Biochemist: Which surface of the target, a YlxP-like protein from the Terrabacteria group, does this 66-residue minibinder cover?

The target sequence is: MVVGIAEIRLLLPGPRSLKEKRRILRSLVDRIRVRYHVAVAEVGDQNLWNRATVGVACVSNEAAHAHQILGHVLHFVESNGEVEVDRVEVRLA

The starting binder is: SEEKKLKELKELLNNLASTKSSYKKYKKRLEKAENLEEAIEVARDLQKNSVFSATTIDSIIETVLQ

Predicted starting complex, target first:
């Protein structure tokens, strides 16, 4: 059993309030969860409107498959016009 | 086999290099890589010039090489 883990640091250039940021992040997180069936949540920078850290976890029986799932999630996040990916850390457990 | 490992490494790295248009040059270099050493060299250059951490690139390489 392999657990794929991604930490994705985001910059949000548009929001000027926590309320605006939280709307963007809630939408992004919910779409990731529904589309990819992964565990996902905002895990850092909750009190900053211009930054967020999103955590993602998936389960697989193959390490290569875990990397493929997380790569697809990353592509989906990158395609979102309201966020900019600043840093990505992926590891397996 | 080494040929199968090279194919898998290219596939996983290409998945990362496809996340941004600015990474297209790494996709092209990966397609031209003829062995594992050349593909790993591209991976390290991607690491240095992208949002992907050393841990991320190491994890992919370790997955392929075991």
């Amino acid at each position: 059993m392999v657990v794929g883990i991604a930490e994705i640091r985001l910059l949000l250039p548009g929001p000027r309030s926590l309320k605006e940021k939280r709307r963007i992040l809630r939408s992004l997180v919910d779409r990731i969860r529904v589309r990819y069936h992964v565990a996902v949540a905002e895990v850092g920078d909750q009190n900053l409107w211009n930054r967020a850290t999103v955590g993602v976890a998936c389960v697989s029986n193959e390490a290569a498959h875990a990397h493929q799932i997380l790569g697809h999630v990353l592509h989906f996040v990158e395609s979102n016009g309201e966020v900019e990916v600043d840093r990505v850390e992926v590891r397996l457990a | 086999s080494e040929e199968k490992k090279l194919k898998e490494l290219k596939e996983l790295l290409n998945n990362l290099a496809s996340t941004k248009s600015s990474y297209k040059k790494y996709k092209k270099r990966l397609e031209k890589a003829e062995n594992l050493e050349e593909a790993i060299e591209v991976a390290r250059d991607l690491q240095k010039n992208s949002v992907f951490s050393a841990t991320t690139i190491d994890s992919i390489i370790e997955t392929v090489l075991q």

Structural biologist: It covers one face of a helix and the edge of a neighboring strand. The binder's first helix lies against the target helix, a loop pairs with the strand at target Val88, and the fourth helix reaches both. All structures and binding effects here are computed, not measured.

Biochemist: What happens with Asn15 to Leu and Thr55 to Glu in the binder?

Structural biologist: Asn15, in the first helix, touches target Gly71, and Thr55, in the fourth, touches target Glu89. Computed binding goes up, so this becomes the working design, the basis for further mutants. Leu15 spans target Gln68, Gly71 and His72, while Glu55 puts a like charge near Glu89. The broader packing may outweigh that repulsion, but neither replacement is tested alone.

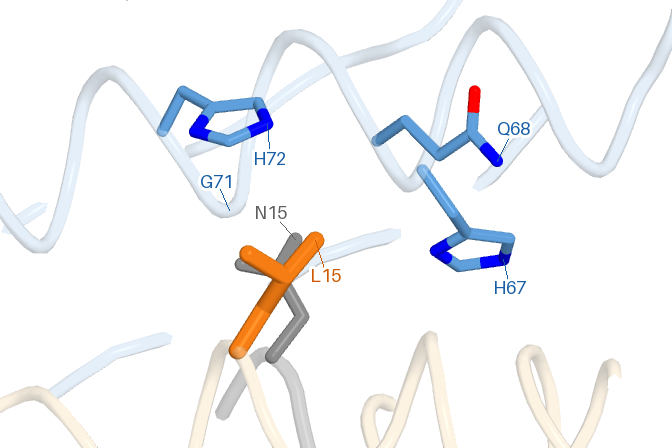
Asn15 to Leu near target Gln68, Gly71 and His72, with the old side chain gray, the new one orange and target residues blue. Throughout, dashed lines are the polar contacts of just the one model drawn; the text goes by what most predictions agree on, which may be fewer bonds.

Biochemist: And Phe52 to Leu with Ser53 to Gly?

Structural biologist: Both are in the loop. Phe52 rests on target Val88, while Ser53 pairs backbones with Val88 and touches Glu89. Predicted binding is greatly reduced, and no reliable bound arrangement emerges. Glycine may loosen the loop, or leucine may fill the ring's space poorly.

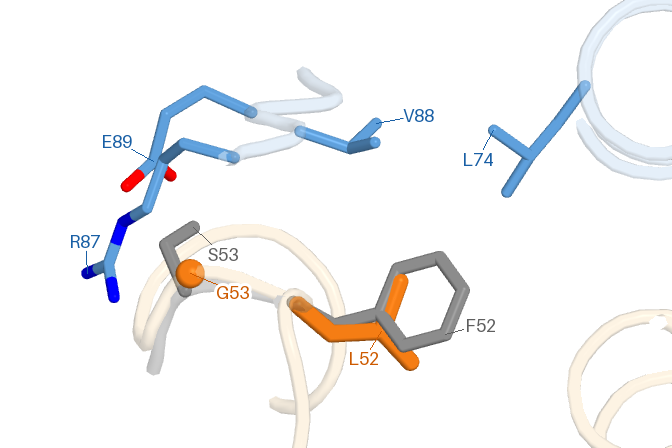
Phe52 to Leu and Ser53 to Gly near target Leu74, Val88 and Glu89.

Biochemist: What about Leu12 to Gln?

Structural biologist: Leu12, in the first helix, lies against target Ala64, His67 and Gln68. The mutant is a poorer predicted binder. Gln12 hydrogen-bonds to the Ala64 backbone, which apparently does not repay the lost nonpolar packing.

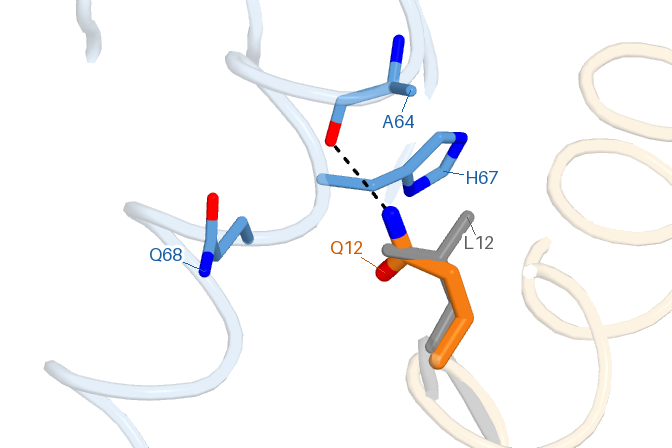
Leu12 to Gln beside target Ala64, His67 and Gln68.

Biochemist: How does Ser53 to Ile fare with Glu55 to Ala?

Structural biologist: Both old residues touch target Glu89, and Ser53 makes the backbone bond to Val88. Computed binding goes down sharply, leaving the binder's placement uncertain. A bulky branched side chain may not fit at 53, though Ala55 could contribute.

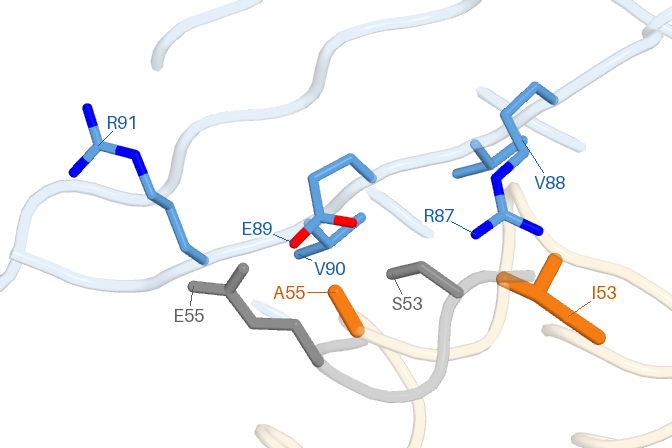
Ser53 to Ile and Glu55 to Ala, overlaid on the earlier pose, near target Val88 and Glu89.

Biochemist: And Val51 to Ile with Glu55 to Ser?

Structural biologist: Val51, in the loop, lies along target Val85, Asp86 and Arg87 and bonds backbone to backbone with Val88. Glu55 touches target Glu89. The pair is expected to reduce affinity. Ile51 keeps the backbone bond and trades Arg87 for packing against Val88, while Ser55 only grazes the strand. Binder Thr56 loses its bond to Val88, and binder Lys20 its packing on target Glu78, which suggests a looser fit.

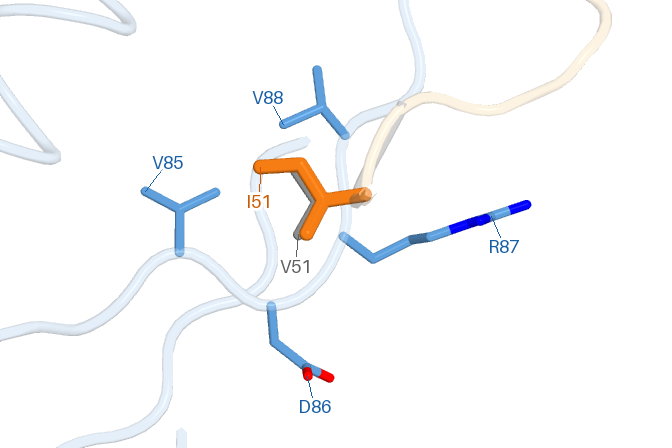
Val51 to Ile along target Val85, Asp86, Arg87 and Val88.

Biochemist: What do Phe52 to Asp and Ile60 to Val do?

Structural biologist: Phe52 contacts target Val88, and Ile60, in the fourth helix, contacts target His67. This is a far poorer predicted binder, with no dependable docking. Burying a charge in place of a ring is probably costly, but shortening Ile60 may also matter.

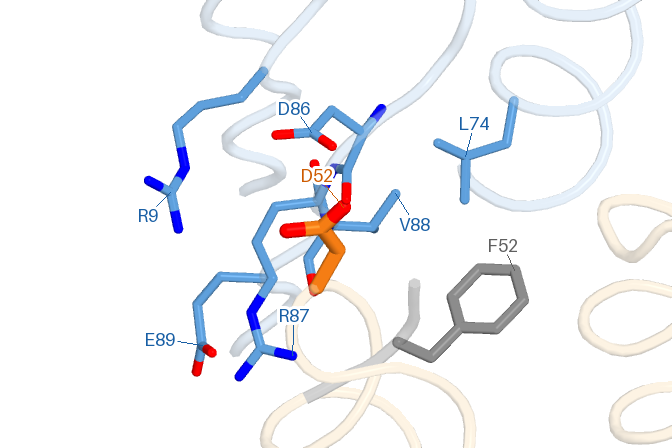
Phe52 to Asp, overlaid on the earlier pose, near target Leu74, Arg87 and Val88.

Biochemist: What about Thr19 to Ile?

Structural biologist: Thr19, at the end of the first helix, touches target Leu74. Predicted binding is improved, and Ile19 joins the working design. It reaches both Leu74 and His75, so a larger, nonpolar side chain seems to suit this patch. Elsewhere, binder Thr63 gains a hydrogen bond to target His67, while binder Ser18 loses its backbone bond to target His75.

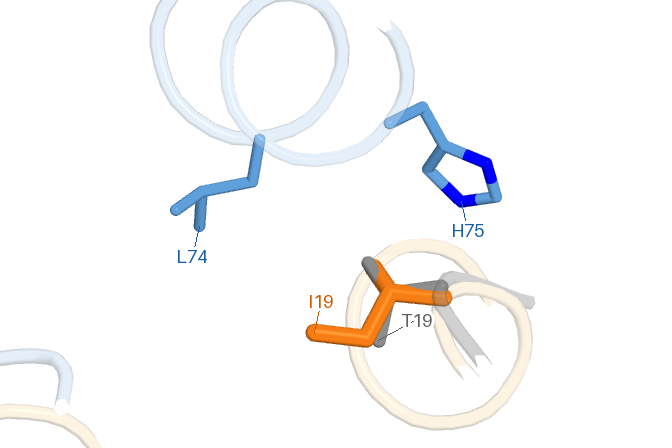
Thr19 to Ile beside target Leu74 and His75.

Biochemist: And Leu12 to Lys with Glu55 to Ser?

Structural biologist: Leu12 now sits against target Ala64 and His67, and Glu55 against target Glu89 and Arg91. Computed binding goes down a long way. Lys12 keeps only Ala64, and Ser55 hydrogen-bonds to Glu89. Lost packing at 12 is a plausible cause, as with glutamine, although Ser55 also appears in an earlier setback.

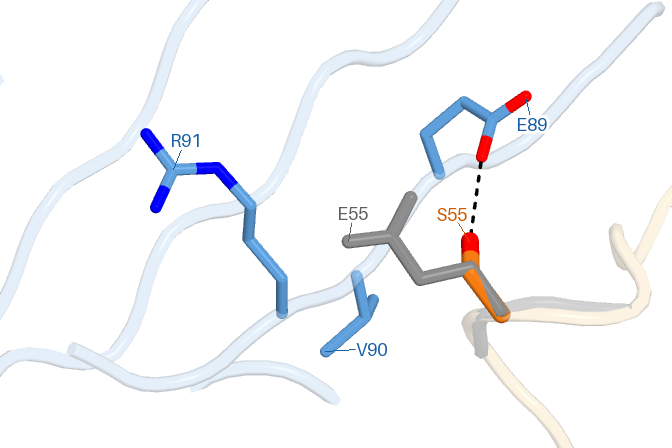
Glu55 to Ser near target Glu89, Val90 and Arg91.

Biochemist: How about Lys20 to His?

Structural biologist: Lys20, just past the first helix, forms a salt bridge with target Glu78 and a hydrogen bond to the backbone of target Val85. Predicted binding is reduced. His20 scarcely reaches Glu78, probably because histidine is shorter and mostly uncharged.

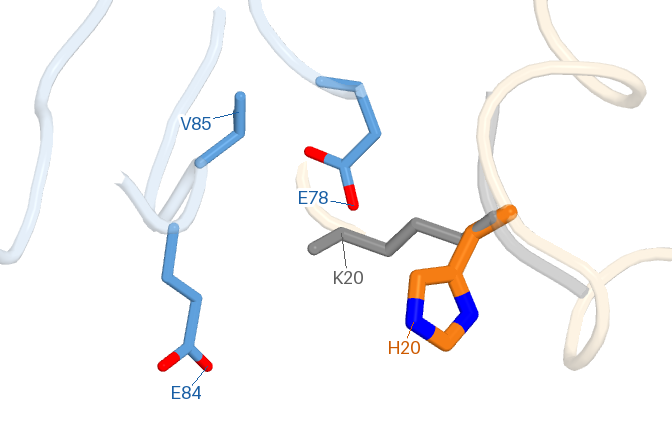
Lys20 to His near target Glu78, Glu84 and Val85.

Biochemist: What comes of Ser53 to Val with Thr63 to Trp?

Structural biologist: Ser53 pairs with target Val88. Thr63, in the fourth helix, nestles against target Ala63, Ala64 and His67. The replacements are expected to reduce affinity greatly, and the complex cannot be modelled with confidence. Tryptophan may be too large for that spot, or valine may crowd the strand pairing.

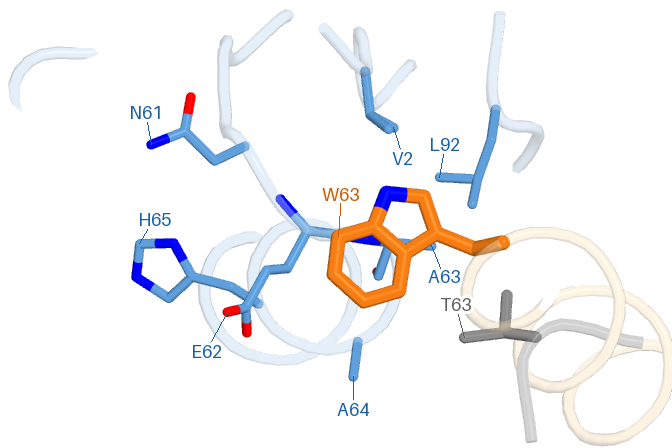
Thr63 to Trp, overlaid on the earlier pose, near target Glu62, Ala63 and Ala64.

Biochemist: And Leu15 to Phe with Thr56 to Asn?

Structural biologist: Leu15 currently touches target Gln68. Thr56, in the fourth helix, hydrogen-bonds to the backbone of target Val88 and Val90. The result is a much poorer predicted binder. Phe15 shifts to target His72, and Asn56 still touches Val90 but loses those bonds. Leaving the strand edge unsatisfied is a likely cost, though the ring at 15 may add to it.

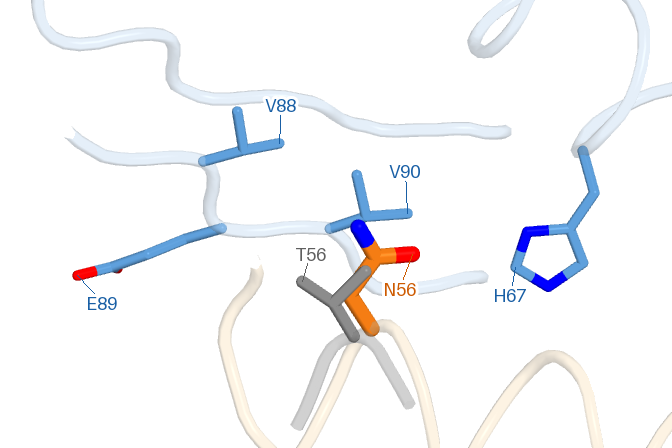
Thr56 to Asn near target His67, Val88 and Val90.

Biochemist: What about Glu8 to Asp with Phe52 to Tyr?

Structural biologist: Glu8, in the first helix, just brushes target Ala64, and Phe52 rests on target Val88. Predicted binding is essentially unchanged, so the working design stays. Asp8 makes no lasting contact, and Tyr52 keeps Val88, suggesting that either ring serves.

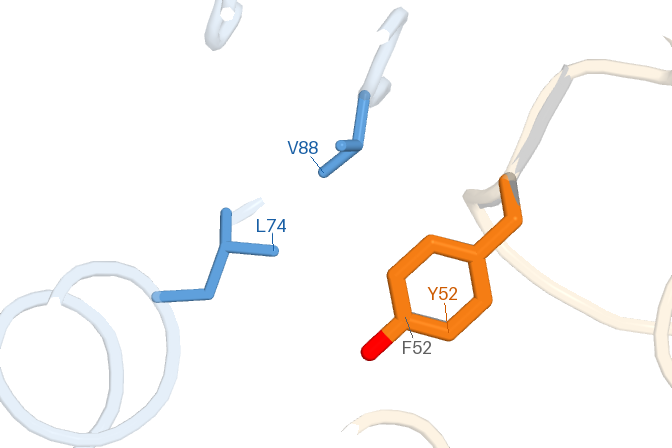
Phe52 to Tyr beside target Leu74 and Val88.

Biochemist: And Ser53 to Pro with Thr56 to Glu?

Structural biologist: Both old residues hydrogen-bond to the target strand, Ser53 at Val88 and Thr56 at Val88 and Val90. Computed binding goes down steeply, with no trustworthy placement. Proline lacks a backbone amide hydrogen and glutamate lacks threonine's hydroxyl, so either could disrupt the pairing.

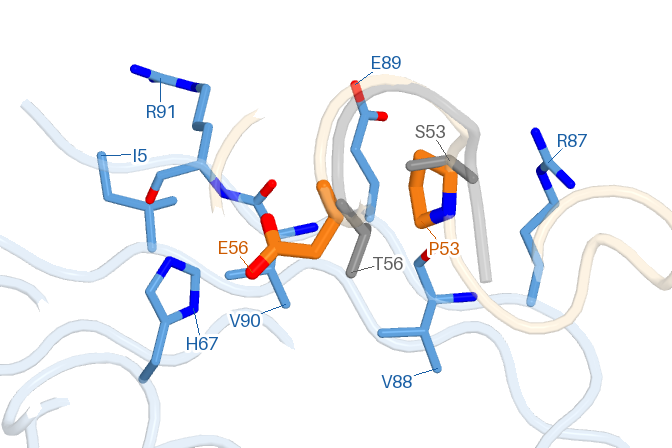
Ser53 to Pro and Thr56 to Glu, overlaid on the earlier pose, near target Val88, Glu89 and Val90.

Biochemist: How do Ser18 to Gly and Val51 to Ile fare?

Structural biologist: Ser18, in the first helix, now only skims target His75, and Val51 lies along target Val85 through Arg87. This is a better predicted binder, and both replacements enter the working design. Gly18 remains marginal, while Ile51 keeps its backbone bond but drops Arg87. Binder Leu15 gains target Gly71 and His75, and binder Ile19 gains target Glu78, so the helices may be settling closer together.

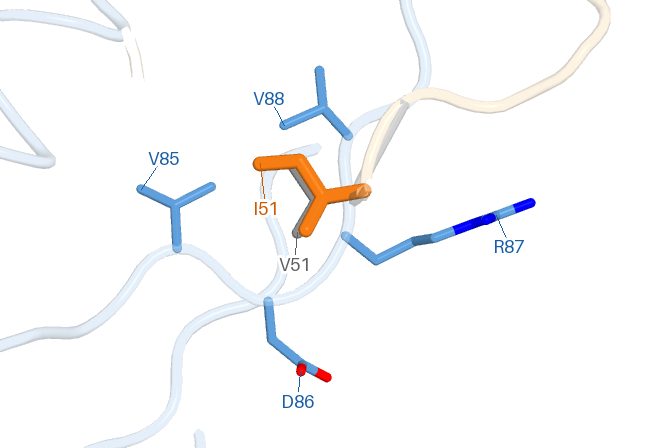
Val51 to Ile beside target Val85, Asp86, Arg87 and Val88.

Biochemist: What does Ile51 to Val do on its own?

Structural biologist: Ile51 touches target Val85 and Asp86. Computed binding stays about level, and the working design keeps isoleucine. Val51 regains target Arg87 and preserves the backbone bond. Since either residue serves, Gly18 probably accounts for the preceding gain.

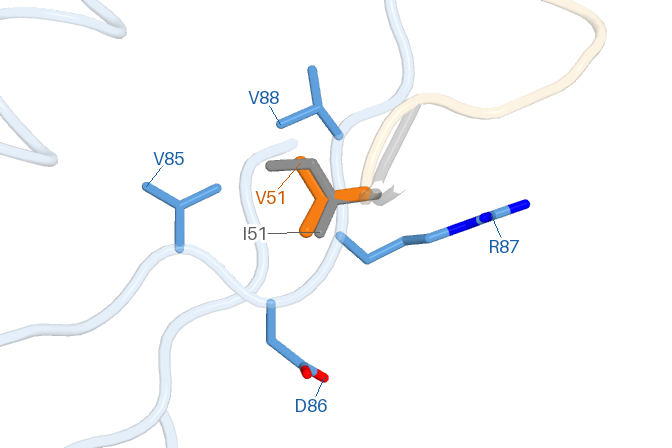
Ile51 to Val along target Val85, Asp86, Arg87 and Val88.

Biochemist: And Ile19 to Phe with Ile51 to Val?

Structural biologist: Ile19 contacts target Leu74, His75 and Glu78, and Ile51 contacts target Val85 and Asp86. Predicted binding is reduced. Val51 keeps those contacts and Phe19 adds Val85, but binder Leu15 loses target Gly71 and His75, and binder Lys20 stops packing against Glu78. As Val51 alone is neutral, the ring probably displaces its neighbors.

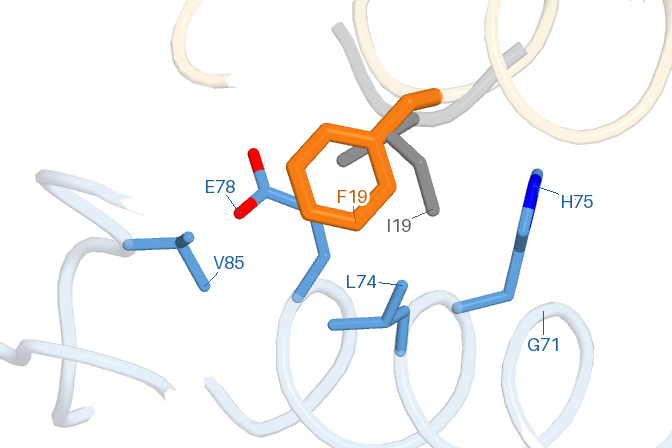
Ile19 to Phe among target Leu74, His75, Glu78 and Val85.

Biochemist: What about Gln47 to Glu with Ile51 to Val?

Structural biologist: Gln47, in the third helix, has no persistent contact, while Ile51 lies on target Val85 and Asp86. Expected affinity is much the same, and neither replacement is kept. Val51 holds the same contacts, and Glu47 also stays clear of the target, which likely explains the indifference.

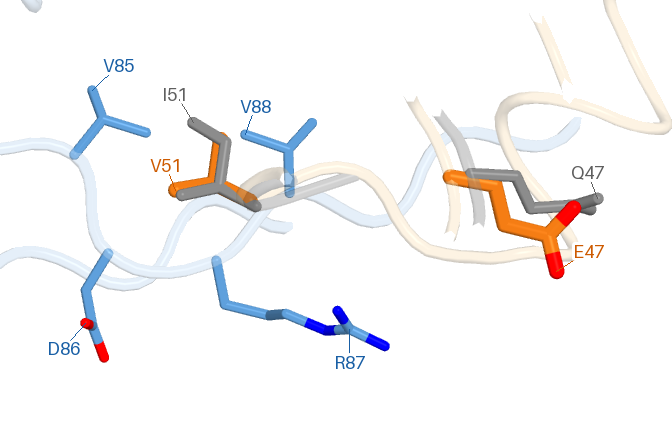
Gln47 to Glu and Ile51 to Val, with target Val85, Asp86 and Val88.

Biochemist: And Glu8 to Ile with Ile19 to Phe?

Structural biologist: Glu8 grazes target Ala64, and Ile19 meets target Leu74, His75 and Glu78. Computed binding goes down sharply. Ile8 remains peripheral, and Phe19 again reaches target Val85. Binder Lys20 loses both its packing and its salt bridge with Glu78, and binder Leu15 loses target Gln68. Crowding by the ring fits again, but the contacts do not show what Ile8 contributes.

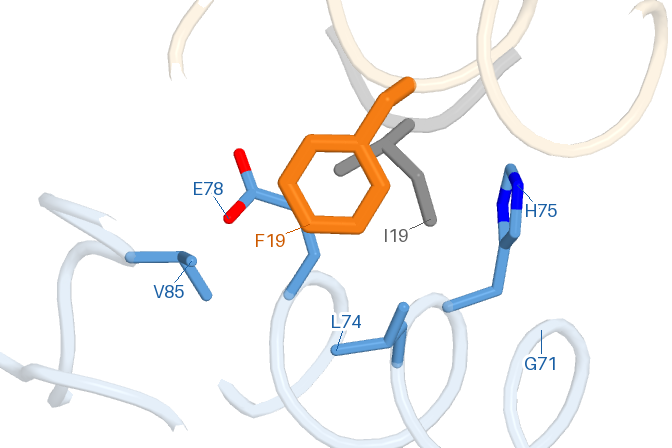
Ile19 to Phe near target Gly71, Leu74, His75, Glu78 and Val85.

Biochemist: Which design comes out best overall?

Structural biologist: The one carrying Asn15 to Leu, Ser18 to Gly, Thr19 to Ile, Val51 to Ile and Thr55 to Glu. It is a far better predicted binder than the start, with a confidently modelled interface.

Its sequence is: SEEKKLKELKELLNLLAGIKSSYKKYKKRLEKAENLEEAIEVARDLQKNSIFSAETIDSIIETVLQ

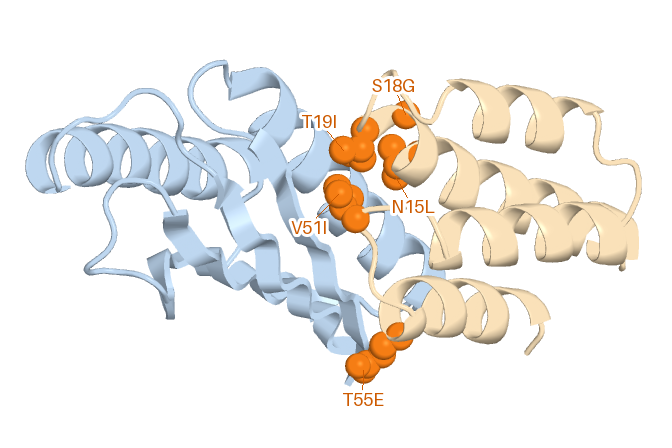
The whole complex, with the target pale blue, the binder pale orange and side chains that differ from the start as orange spheres.

Biochemist: So what does this target want from a binder?

Structural biologist: Along the target helix, the predictions favor medium-sized nonpolar side chains: binder Leu12, Leu15 and Ile19, with Gly18 apparently making room. Binder Lys20 supplies a long, positive side chain for target Glu78 and Glu84. Binder Ser59, Ile60 and Thr63 gather around target His67, though none is varied alone.

Along the strand, they favor backbone pairing from binder positions 51 and 53 to target Val88, with valine or isoleucine at 51, an aromatic ring at 52, serine at 53 and threonine's hydroxyl at 56. Binder Glu55 is tolerated beside target Glu89, perhaps helped by target Arg91.

They argue against polar residues at 12, histidine at 20 and phenylalanine at 19. Every mutant that replaces Ser53 or Thr56, or removes the ring at 52, is a far poorer predicted binder. Each also carries a second replacement, so the blame is uncertain, but the predictions favor leaving that strand-pairing segment's chemistry intact.